# Shaping a minibinder against UreE

The site considered here mixes aromatic rings with charged and polar groups, spread over helices and loops. A binder must cover the greasy surfaces while offering partners to the polar atoms it takes away from water. The target is the urease accessory protein UreE from Rhodobacterales, and the binder has 64 residues.

Target sequence: MSAPDLTSRAYHDHAHATPAGRVVLDYESRFLRRRVLTLEDGRRLLVDLAQTVSLDHGSVLVTEDGAEIAVEAAPEPLYAVTGDIVRLAWHIGNRHTPCQIDGTRLLIRRDHVMRDMLARLGAEVAEVTAPFVPEGGAYGHGRTHGHDHSHAHGPEPHEH

Starting binder: QGEISEEADDFVLFLRDKGISYHRYLLEMLIANPGLSIEEVIEKFDEQYREELREALEEFRASR

Predicted starting complex, target first:
Amino acid sequence: MSAPDLTSRAYHDHAHATPAGRVVLDYESRFLRRRVLTLEDGRRLLVDLAQTVSLDHGSVLVTEDGAEIAVEAAPEPLYAVTGDIVRLAWHIGNRHTPCQIDGTRLLIRRDHVMRDMLARLGAEVAEVTAPFVPEGGAYGHGRTHGHDHSHAHGPEPHEH
Amino acid sequence: QGEISEEADDFVLFLRDKGISYHRYLLEMLIANPGLSIEEVIEKFDEQYREELREALEEFRASR
């Protein structure tokens, strides 16, 4: 591997400056610790974080030079779920499955077990291709900034 | 150099690679409970997830 053009060892959950570059990644690719990314302009960015993080759409990777590289969600295969979405979202959340609330529909990554469960609950499930920007964790993302909730809430998994 | 042990961080990535959809939630739980072992954090999950996580942990450790 050739030497990278840029190196990032830090991130922010939102931009603090006009981004100096952009990378477009699907949901799985935004869950990373150490990886070489190719920016839209072709530059190679080595990401070398202290721990695995989930980089949300709208996050930035901060280069060692202090520049910010915007992280954007790529279109990817999803299920669009319609029906009684309030109740359906509760069932999806109870299984800790990432879920986007998109107006009158829910979006999830394609998973036949989840599709079958949702169909049994009366949902309609359609295949779509779209950027996946799931709802932020209300309690586990205290380090996430911007508009997300600032305190732990909801029950912890059982036995707490 | 991170907030959680290297083993715990590697385990989260192992779960991601297995396609276990709640691997991000496990990472959140590990970060929220830095003094607990992986096993102790698994025991905080609802019963329906514990056996899957215990088996995955055994598999992960056997593969290292």
């Amino acid at each position: 591997m050739s030497a990278p053009d840029l190196t990032s060892r830090a991130y922010h959950d939102h931009a603090h400056a006009t981004p100096a570059g952009r990378v477009v990644l699907d949901y799985e690719s935004r869950f990373l610790r150490r990886r070489v990314l190719t920016l839209e302009d072709g530059r190679r960015l080595l990401v070398d974080l202290a721990q695995t993080v989930s980089l949300d759409h709208g996050s930035v990777l901060v280069t060692e030079d202090g520049a910010e590289i915007a992280v954007e969600a790529a279109p990817e295969p999803l299920y669009a779920v319609t029906g009684d979405i309030v109740r359906l979202a509760w069932h999806i959340g109870n299984r800790h499955t990432p879920c986007q609330i998109d107006g009158t529909r829910l979006l999830i990554r394609r998973d036949h077990v989840m599709r079958d469960m949702l169909a049994r609950l009366g949902a309609e499930v359609a295949e779509v291709t779209a950027p996946f920007v799931p709802e932020g964790g209300a309690y586990g993302h205290g380090r996430t900034h911007g508009h997300d909730h600032s305190h732990a809430h909801g029950p912890e998994p059982h036995e707490h | 150099q991170g907030e959680i042990s290297e083993e715990a961080d590697d385990f989260v990535l192992f779960l991601r690679d297995k396609g276990i959809s709640y691997h991000r939630y496990l990472l959140e739980m590990l970060i929220a409970n830095p003094g607990l072992s992986i096993e102790e954090v698994i025991e905080k999950f609802d019963e329906q997830y514990r056996e899957e996580l215990r088996e995955a942990l055994e598999e992960f450790r056997a593969s290292r």

All structures and binding outcomes here are computed, and none has been measured in an experiment. Each variant is built on the best design so far and compared with it, and its mutations are carried forward only if predicted binding improves.

## The N-terminus and the first two helices

The first variant, E3R+I4E+L13V, changes the binder's opening loop and helix 1. The starting design cannot be placed reliably on the target, so the old residues have no known contacts. The calculation disfavors the variant. Its placement is also uncertain, leaving no contacts to explain the result.

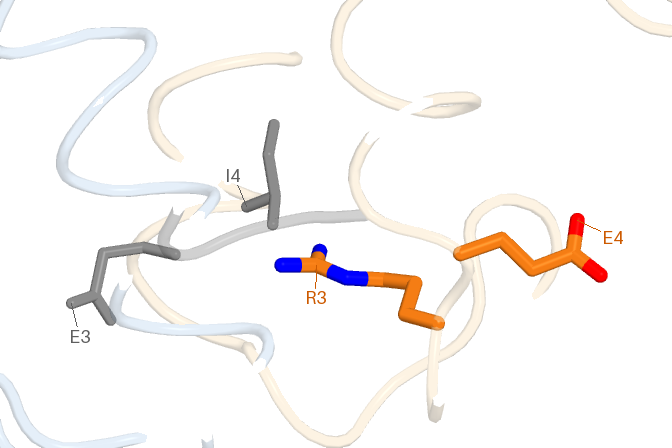
E3R and I4E, with the old binder laid onto the new pose and no target residue near enough to draw; close-ups show old side chains in gray, new ones in orange and target residues in blue. These views use one predicted model apiece and draw its polar contacts as dashes; the discussion ignores those that don't recur across predictions.

R16Q+S21K+H23Y alters helix 1, the following loop and helix 2, again at positions without established contacts. Computed binding goes up, and all three mutations are carried forward. The binder now has a defined pose: Gln16 hydrogen-bonds to the backbone of target Glu28, Tyr23 hydrogen-bonds to the same residue, and both lie against target Glu28 and Phe31. Lys21 only grazes target Arg110 and Asp111. Pairing hydrogen bonds with cover for an aromatic ring plausibly helps, though no single mutation can take the credit.

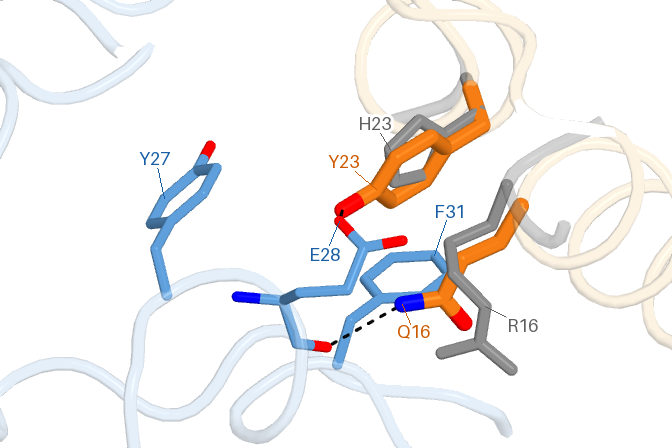
R16Q and H23Y beside target Tyr27, Glu28 and Phe31.

L13N replaces a helix 1 leucine that rests on target Phe31, Arg33 and Thr52. Computed binding holds steady. Asn13 hydrogen-bonds to target Thr52, the pose shifts, and the salt bridge from binder Asp10 to target Arg33 gives way to one from binder Glu6. The polar gains may simply offset the losses.

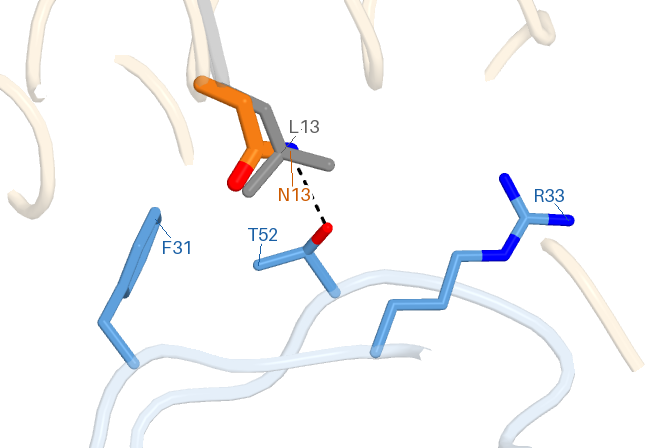
L13N with target Phe31, Arg33 and Thr52.

In helix 2, R24Y swaps an arginine that hydrogen-bonds to target Ser54 and Tyr27, including the latter's backbone, and leans on both and on Phe31. The calculation strongly disfavors it. The binder loses its defined pose, probably because a rigid ring with one hydroxyl cannot reproduce the reach and multiple donors of arginine.

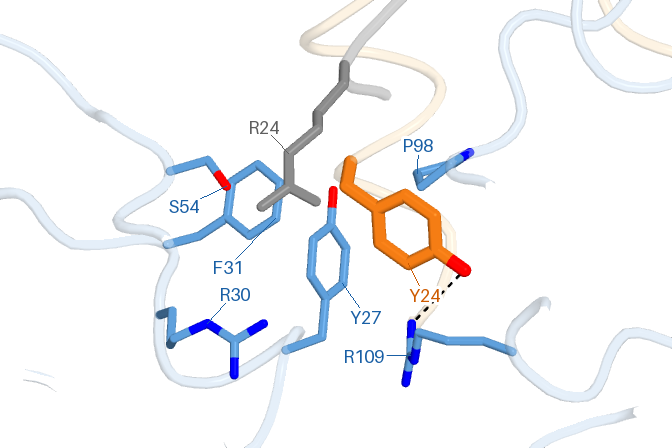
R24Y among target Tyr27, Arg30, Phe31, Ser54, Pro98 and Arg109.

G2S adds a small side chain to the binder's opening loop, where glycine brushes target Gln51. Predicted binding is essentially unchanged. The pose shifts and Ser2 hydrogen-bonds to the backbone of target Ala50, a bond that may be worth little where water competes for it.

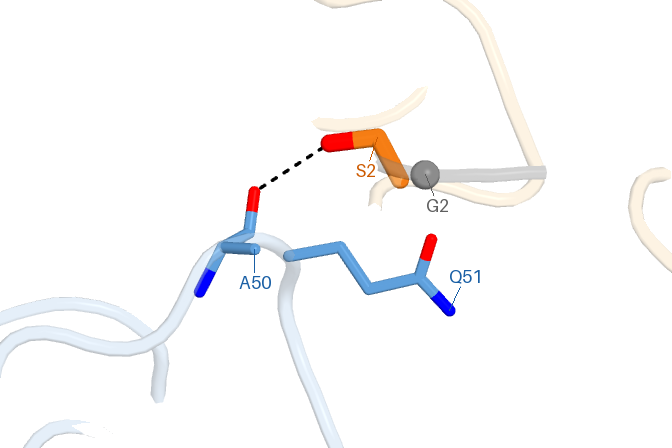
G2S near target Ala50 and Gln51.

## Helix 2 and its target neighbors

L27W enlarges a helix 2 residue that sits against target Phe31. The calculation favors this variant, and it becomes the best design so far. Trp27 keeps that contact and extends to target Val53 and Ser54, while the pose shifts and binder Arg24 stops pressing against Ser54. The broad indole probably covers surface that leucine could not reach.

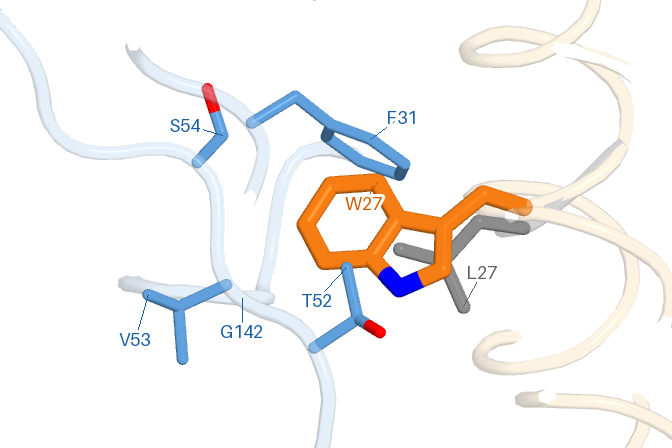
L27W with target Phe31, Thr52, Val53, Ser54 and Gly142.

Q16R+Y23H+W27N restores two starting residues and puts a small amide at binder position 27. The outgoing residues all touch target Phe31; Gln16 and Tyr23 also bond to target Glu28, and Trp27 reaches target Val53 and Ser54. Computed binding drops steeply. No dependable pose remains, consistent with disrupting several neighboring contacts at once, although the blame cannot be divided.

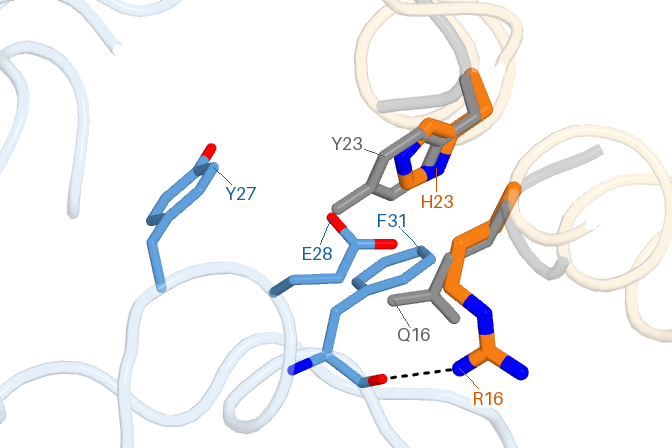
Q16R and Y23H near target Tyr27, Glu28 and Phe31.

Y22L exchanges a helix 2 tyrosine that makes only glancing contact with target His96. Computed binding rises, and the mutation is kept. Leu22 touches His96 just as lightly, so the contacts do not explain the gain. Leucine's greater preference for helices is one possibility.

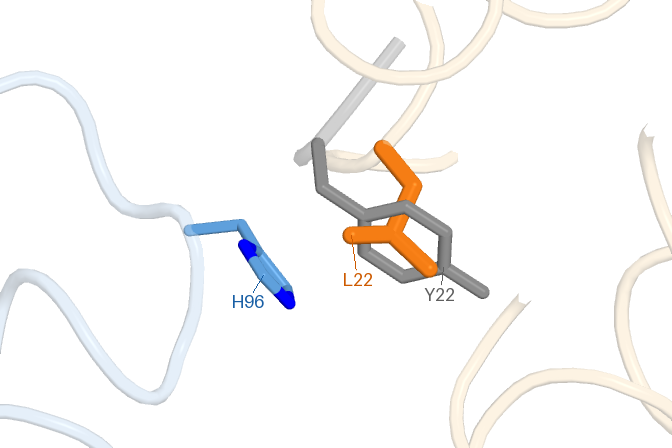
Y22L next to target His96.

## The loops and the rim

L36S makes a binder loop residue polar, at a position with no lasting target contact. The calculation is indifferent. Ser36 also stays clear of the target, which probably explains the tolerance.

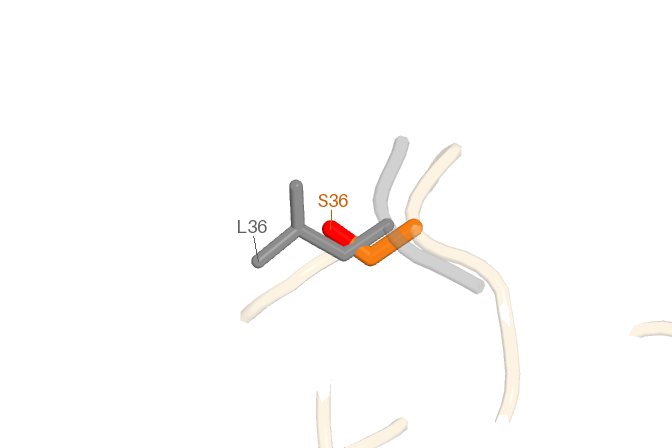
L36S, with no target residue close enough to be drawn.

Q1N shortens the binder's first side chain, which skims target His147. Computed binding stays level. Asn1 has no persistent partner, while binder Glu28 gains contact with target His141. Neither change appears to matter much.

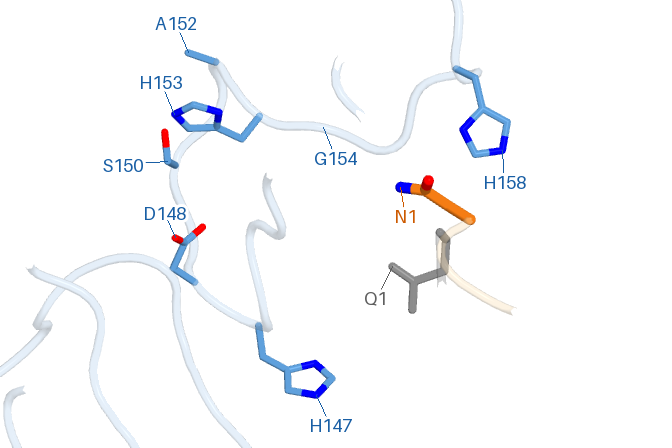
Q1N near the target's tail, including His147, Asp148 and His153.

E3F+E6K+Y49Q spans the binder's opening loop, helix 1 and helix 4. Glu3 grazes target Gln51, Glu6 has no regular partner, and Tyr49 lies against target His96. Predicted binding hardly moves. Phe3 settles on Gln51 and binder Trp27 gains contact with target His141, but Lys6 brings positive charge near target Arg33 and Gln49 only brushes His96. These effects may cancel, or each may be small.

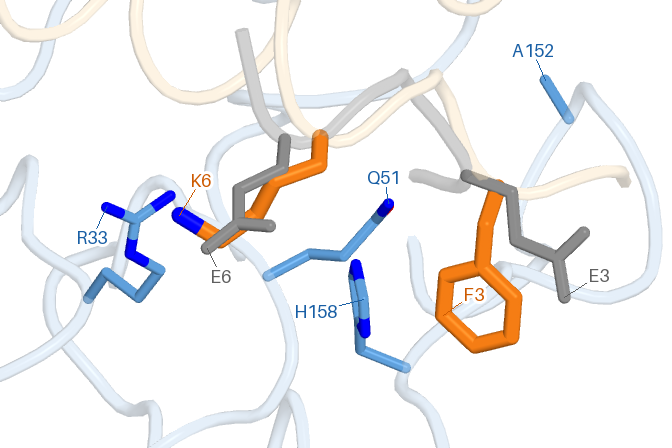
E3F and E6K with target Arg33, Gln51, Ala152 and His158.

## Across the helical face

R24Y+Y25K+I31V changes helix 2, where Arg24 bonds to target Tyr27 and Ser54, Tyr25 rests on target His96, and Ile31 has no stable target contact. The variant is heavily disfavored by the calculation. Tyr24 meets target Phe31, Ser54 and Arg143 but forms none of arginine's hydrogen bonds. Lys25 and Val31 find no lasting partners, and binder Tyr23 loses its close fit against target Glu28. Given its earlier result alone, R24Y is the likeliest cause, though the others may contribute.

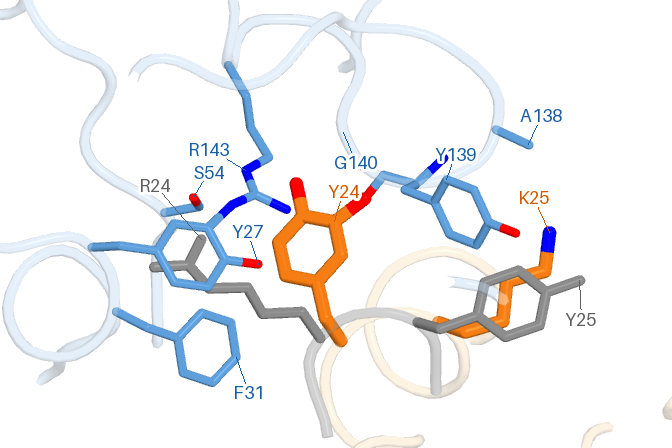
R24Y and Y25K with target residues including Tyr27, Phe31, Ser54 and Arg143.

G2Q returns to the opening loop, whose glycine now has no consistent target contact. Computed binding remains about the same. The pose shifts and Gln2 skims target Gln51 and Gly146. As with serine, this position seems to offer little grip.

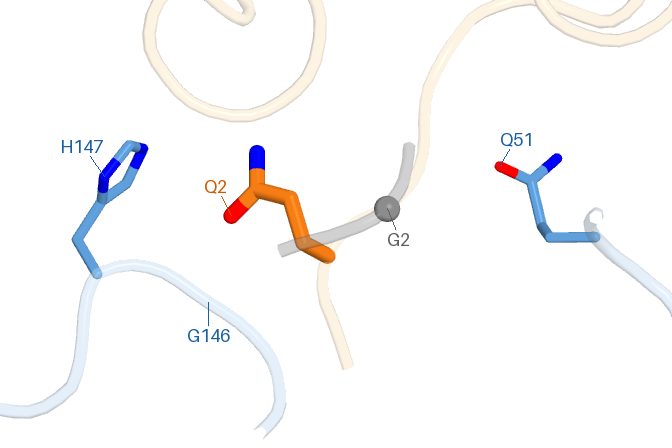
G2Q near target Gln51, Gly146 and His147.

E3I+V12L+Q16L places aliphatic side chains in the opening loop and helix 1. Beforehand, Glu3 brushes target Gln51, Val12 contacts target Phe31, and Gln16 touches Phe31 while bonding to the backbone of target Glu28. Computed binding falls sharply. In a shifted pose, Ile3 gains a backbone hydrogen bond to Gln51, but Leu12 hardly reaches Phe31 and Leu16 merely rests on Glu28. Binder Tyr23 also loses its hold on Glu28. Losing the hydrogen bonds to that residue is a plausible cause, although no mutation is isolated.

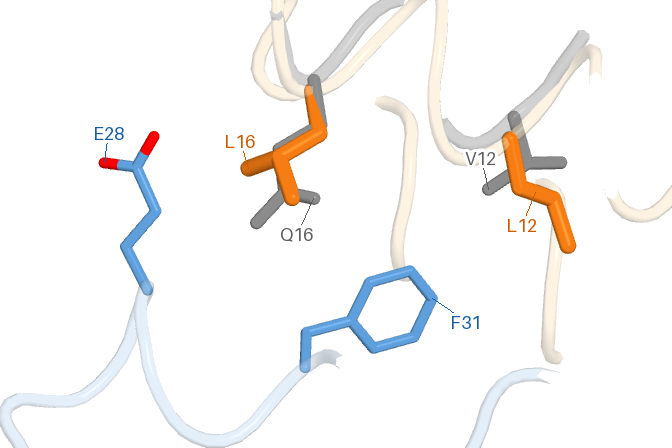
Q16L and V12L beside target Glu28 and Phe31.

I31D puts an acid in helix 2 in place of an isoleucine with no sustained target contact. Computed binding goes down. The pose shifts, yet Asp31 has no steady partner either, so direct contacts offer no explanation. Aspartate may unsettle the binder's own helix or core.

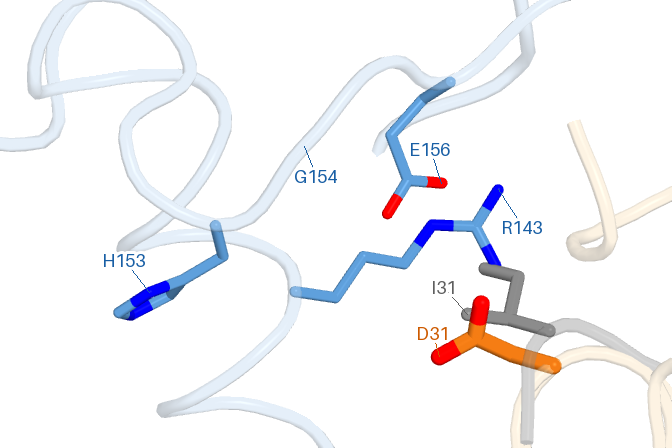
I31D with target Arg143, His153, Gly154 and Glu156.

R24V shortens the helix 2 arginine that bonds to target Tyr27 and Ser54 and lies along Tyr27 and Phe31. The calculation disfavors it by a wide margin. Val24 still touches both rings but makes no hydrogen bonds. Elsewhere, binder Leu22 closes on target His96, and binder Trp27 meets target Thr52 and bonds to its backbone. These gains do not compensate, which suggests that arginine's polar tip is what both valine and tyrosine lack.

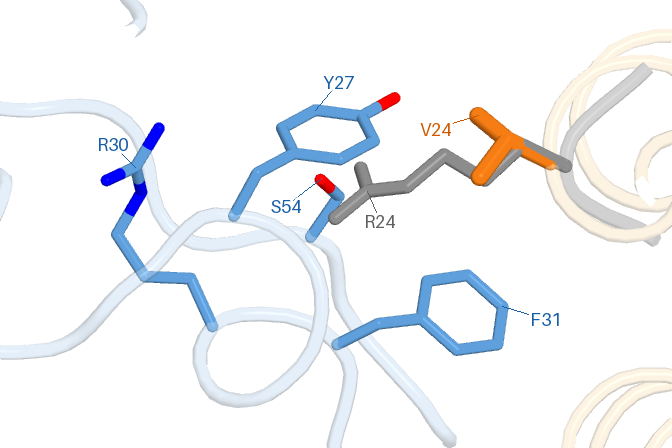
R24V with target Tyr27, Arg30, Phe31 and Ser54.

## Around target Arg33, Glu28 and Phe31

E6K, now alone, reverses the charge of a helix 1 residue that has no regular target partner. Predicted binding is little affected. Lys6 again lies near target Arg33, and binder Lys21 gains contact with target Asp111. A flexible, solvated lysine may feel only weak repulsion here.

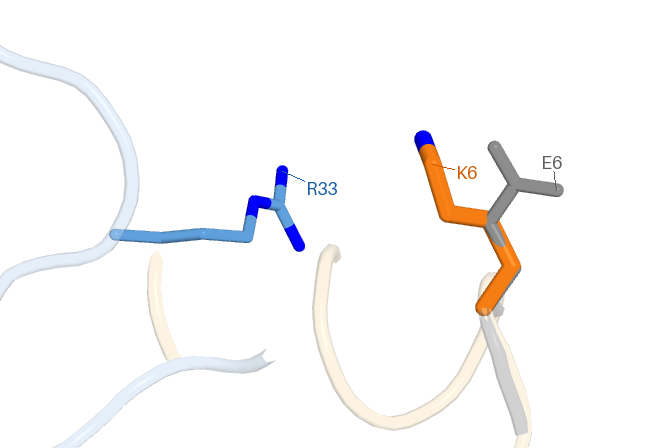
E6K near target Arg33.

Q16R+Y23H+W27N is tried again, this time with binder Leu22 in place. It replaces the glutamine and tyrosine bonded to target Glu28 and the tryptophan spanning target Phe31, Val53 and Ser54. Computed binding plunges. The pose is again undefined, so Leu22 apparently cannot make up for these contacts.

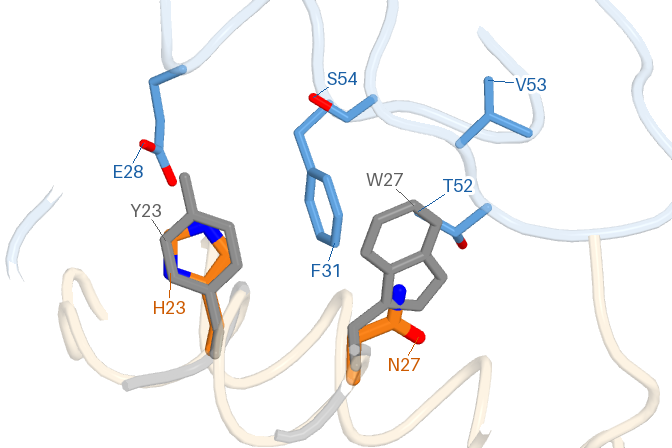
W27N and Y23H with target Glu28, Phe31, Thr52, Val53 and Ser54.

Y23W enlarges the helix 2 ring that hydrogen-bonds to target Glu28 and lies against Glu28 and Phe31. The calculation strongly disfavors the change. Trp23 contacts target Tyr27 and Phe31 but leaves Glu28, and binder Arg24 loses its bond to the backbone of target Tyr27. Tyrosine's size and hydroxyl position probably suit this spot, while the larger indole disturbs its neighbor.

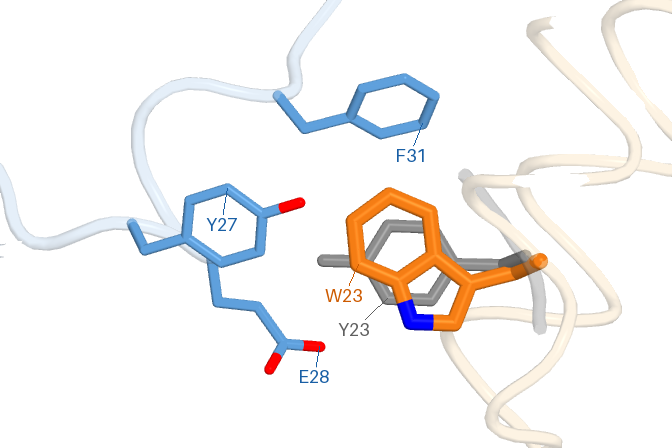
Y23W with target Tyr27, Glu28 and Phe31.

## The assembled interface

The best design overall carries R16Q+S21K+Y22L+H23Y+L27W. Its computed binding is far better than that of the start, and its interface is predicted with confidence.

Final binder: QGEISEEADDFVLFLQDKGIKLYRYLWEMLIANPGLSIEEVIEKFDEQYREELREALEEFRASR

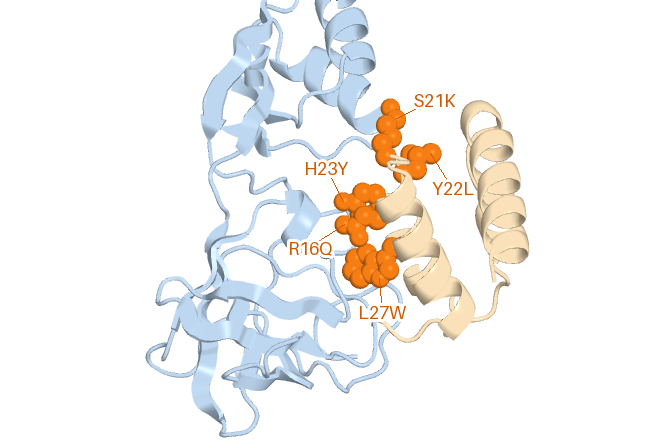
The whole final complex, with the target in pale blue, the binder in pale orange and side chains that differ from the start as orange spheres.

The predictions favor a binder that surrounds target Phe31 and satisfies the polar groups beside it. Binder Val12, Leu13, Gln16, Tyr23, Arg24 and Trp27 all contact that ring. The clearest preferences are arginine at position 24, bonding to target Tyr27 and Ser54; tyrosine at 23, bonding to target Glu28; and a broad aromatic at 27, reaching target Val53 and Ser54. Glutamine at 16 supplies a bond to the backbone of target Glu28, though it is never tested alone. Leucine is preferred to tyrosine at 22, for reasons that remain unclear.

Around this center, binder Asp9 and Asp10 form salt bridges with target Arg33, Asp9 also bonds to target Thr52, and the backbone of binder Ile4 bonds to target Gln51. Binder Tyr25 and Tyr49 rest on target His96. The individual worth of these contacts is not established, and the substitutions tried singly at binder positions 1, 2, 6, 13 and 36 make little predicted difference.

The calculations argue against an acid at binder position 31 and, most strongly, against trading the hydrogen bonds to target Tyr27, Glu28 and Ser54 for nonpolar contact or bulk. A larger side chain is favored where it covers more of the target while leaving those bonds intact.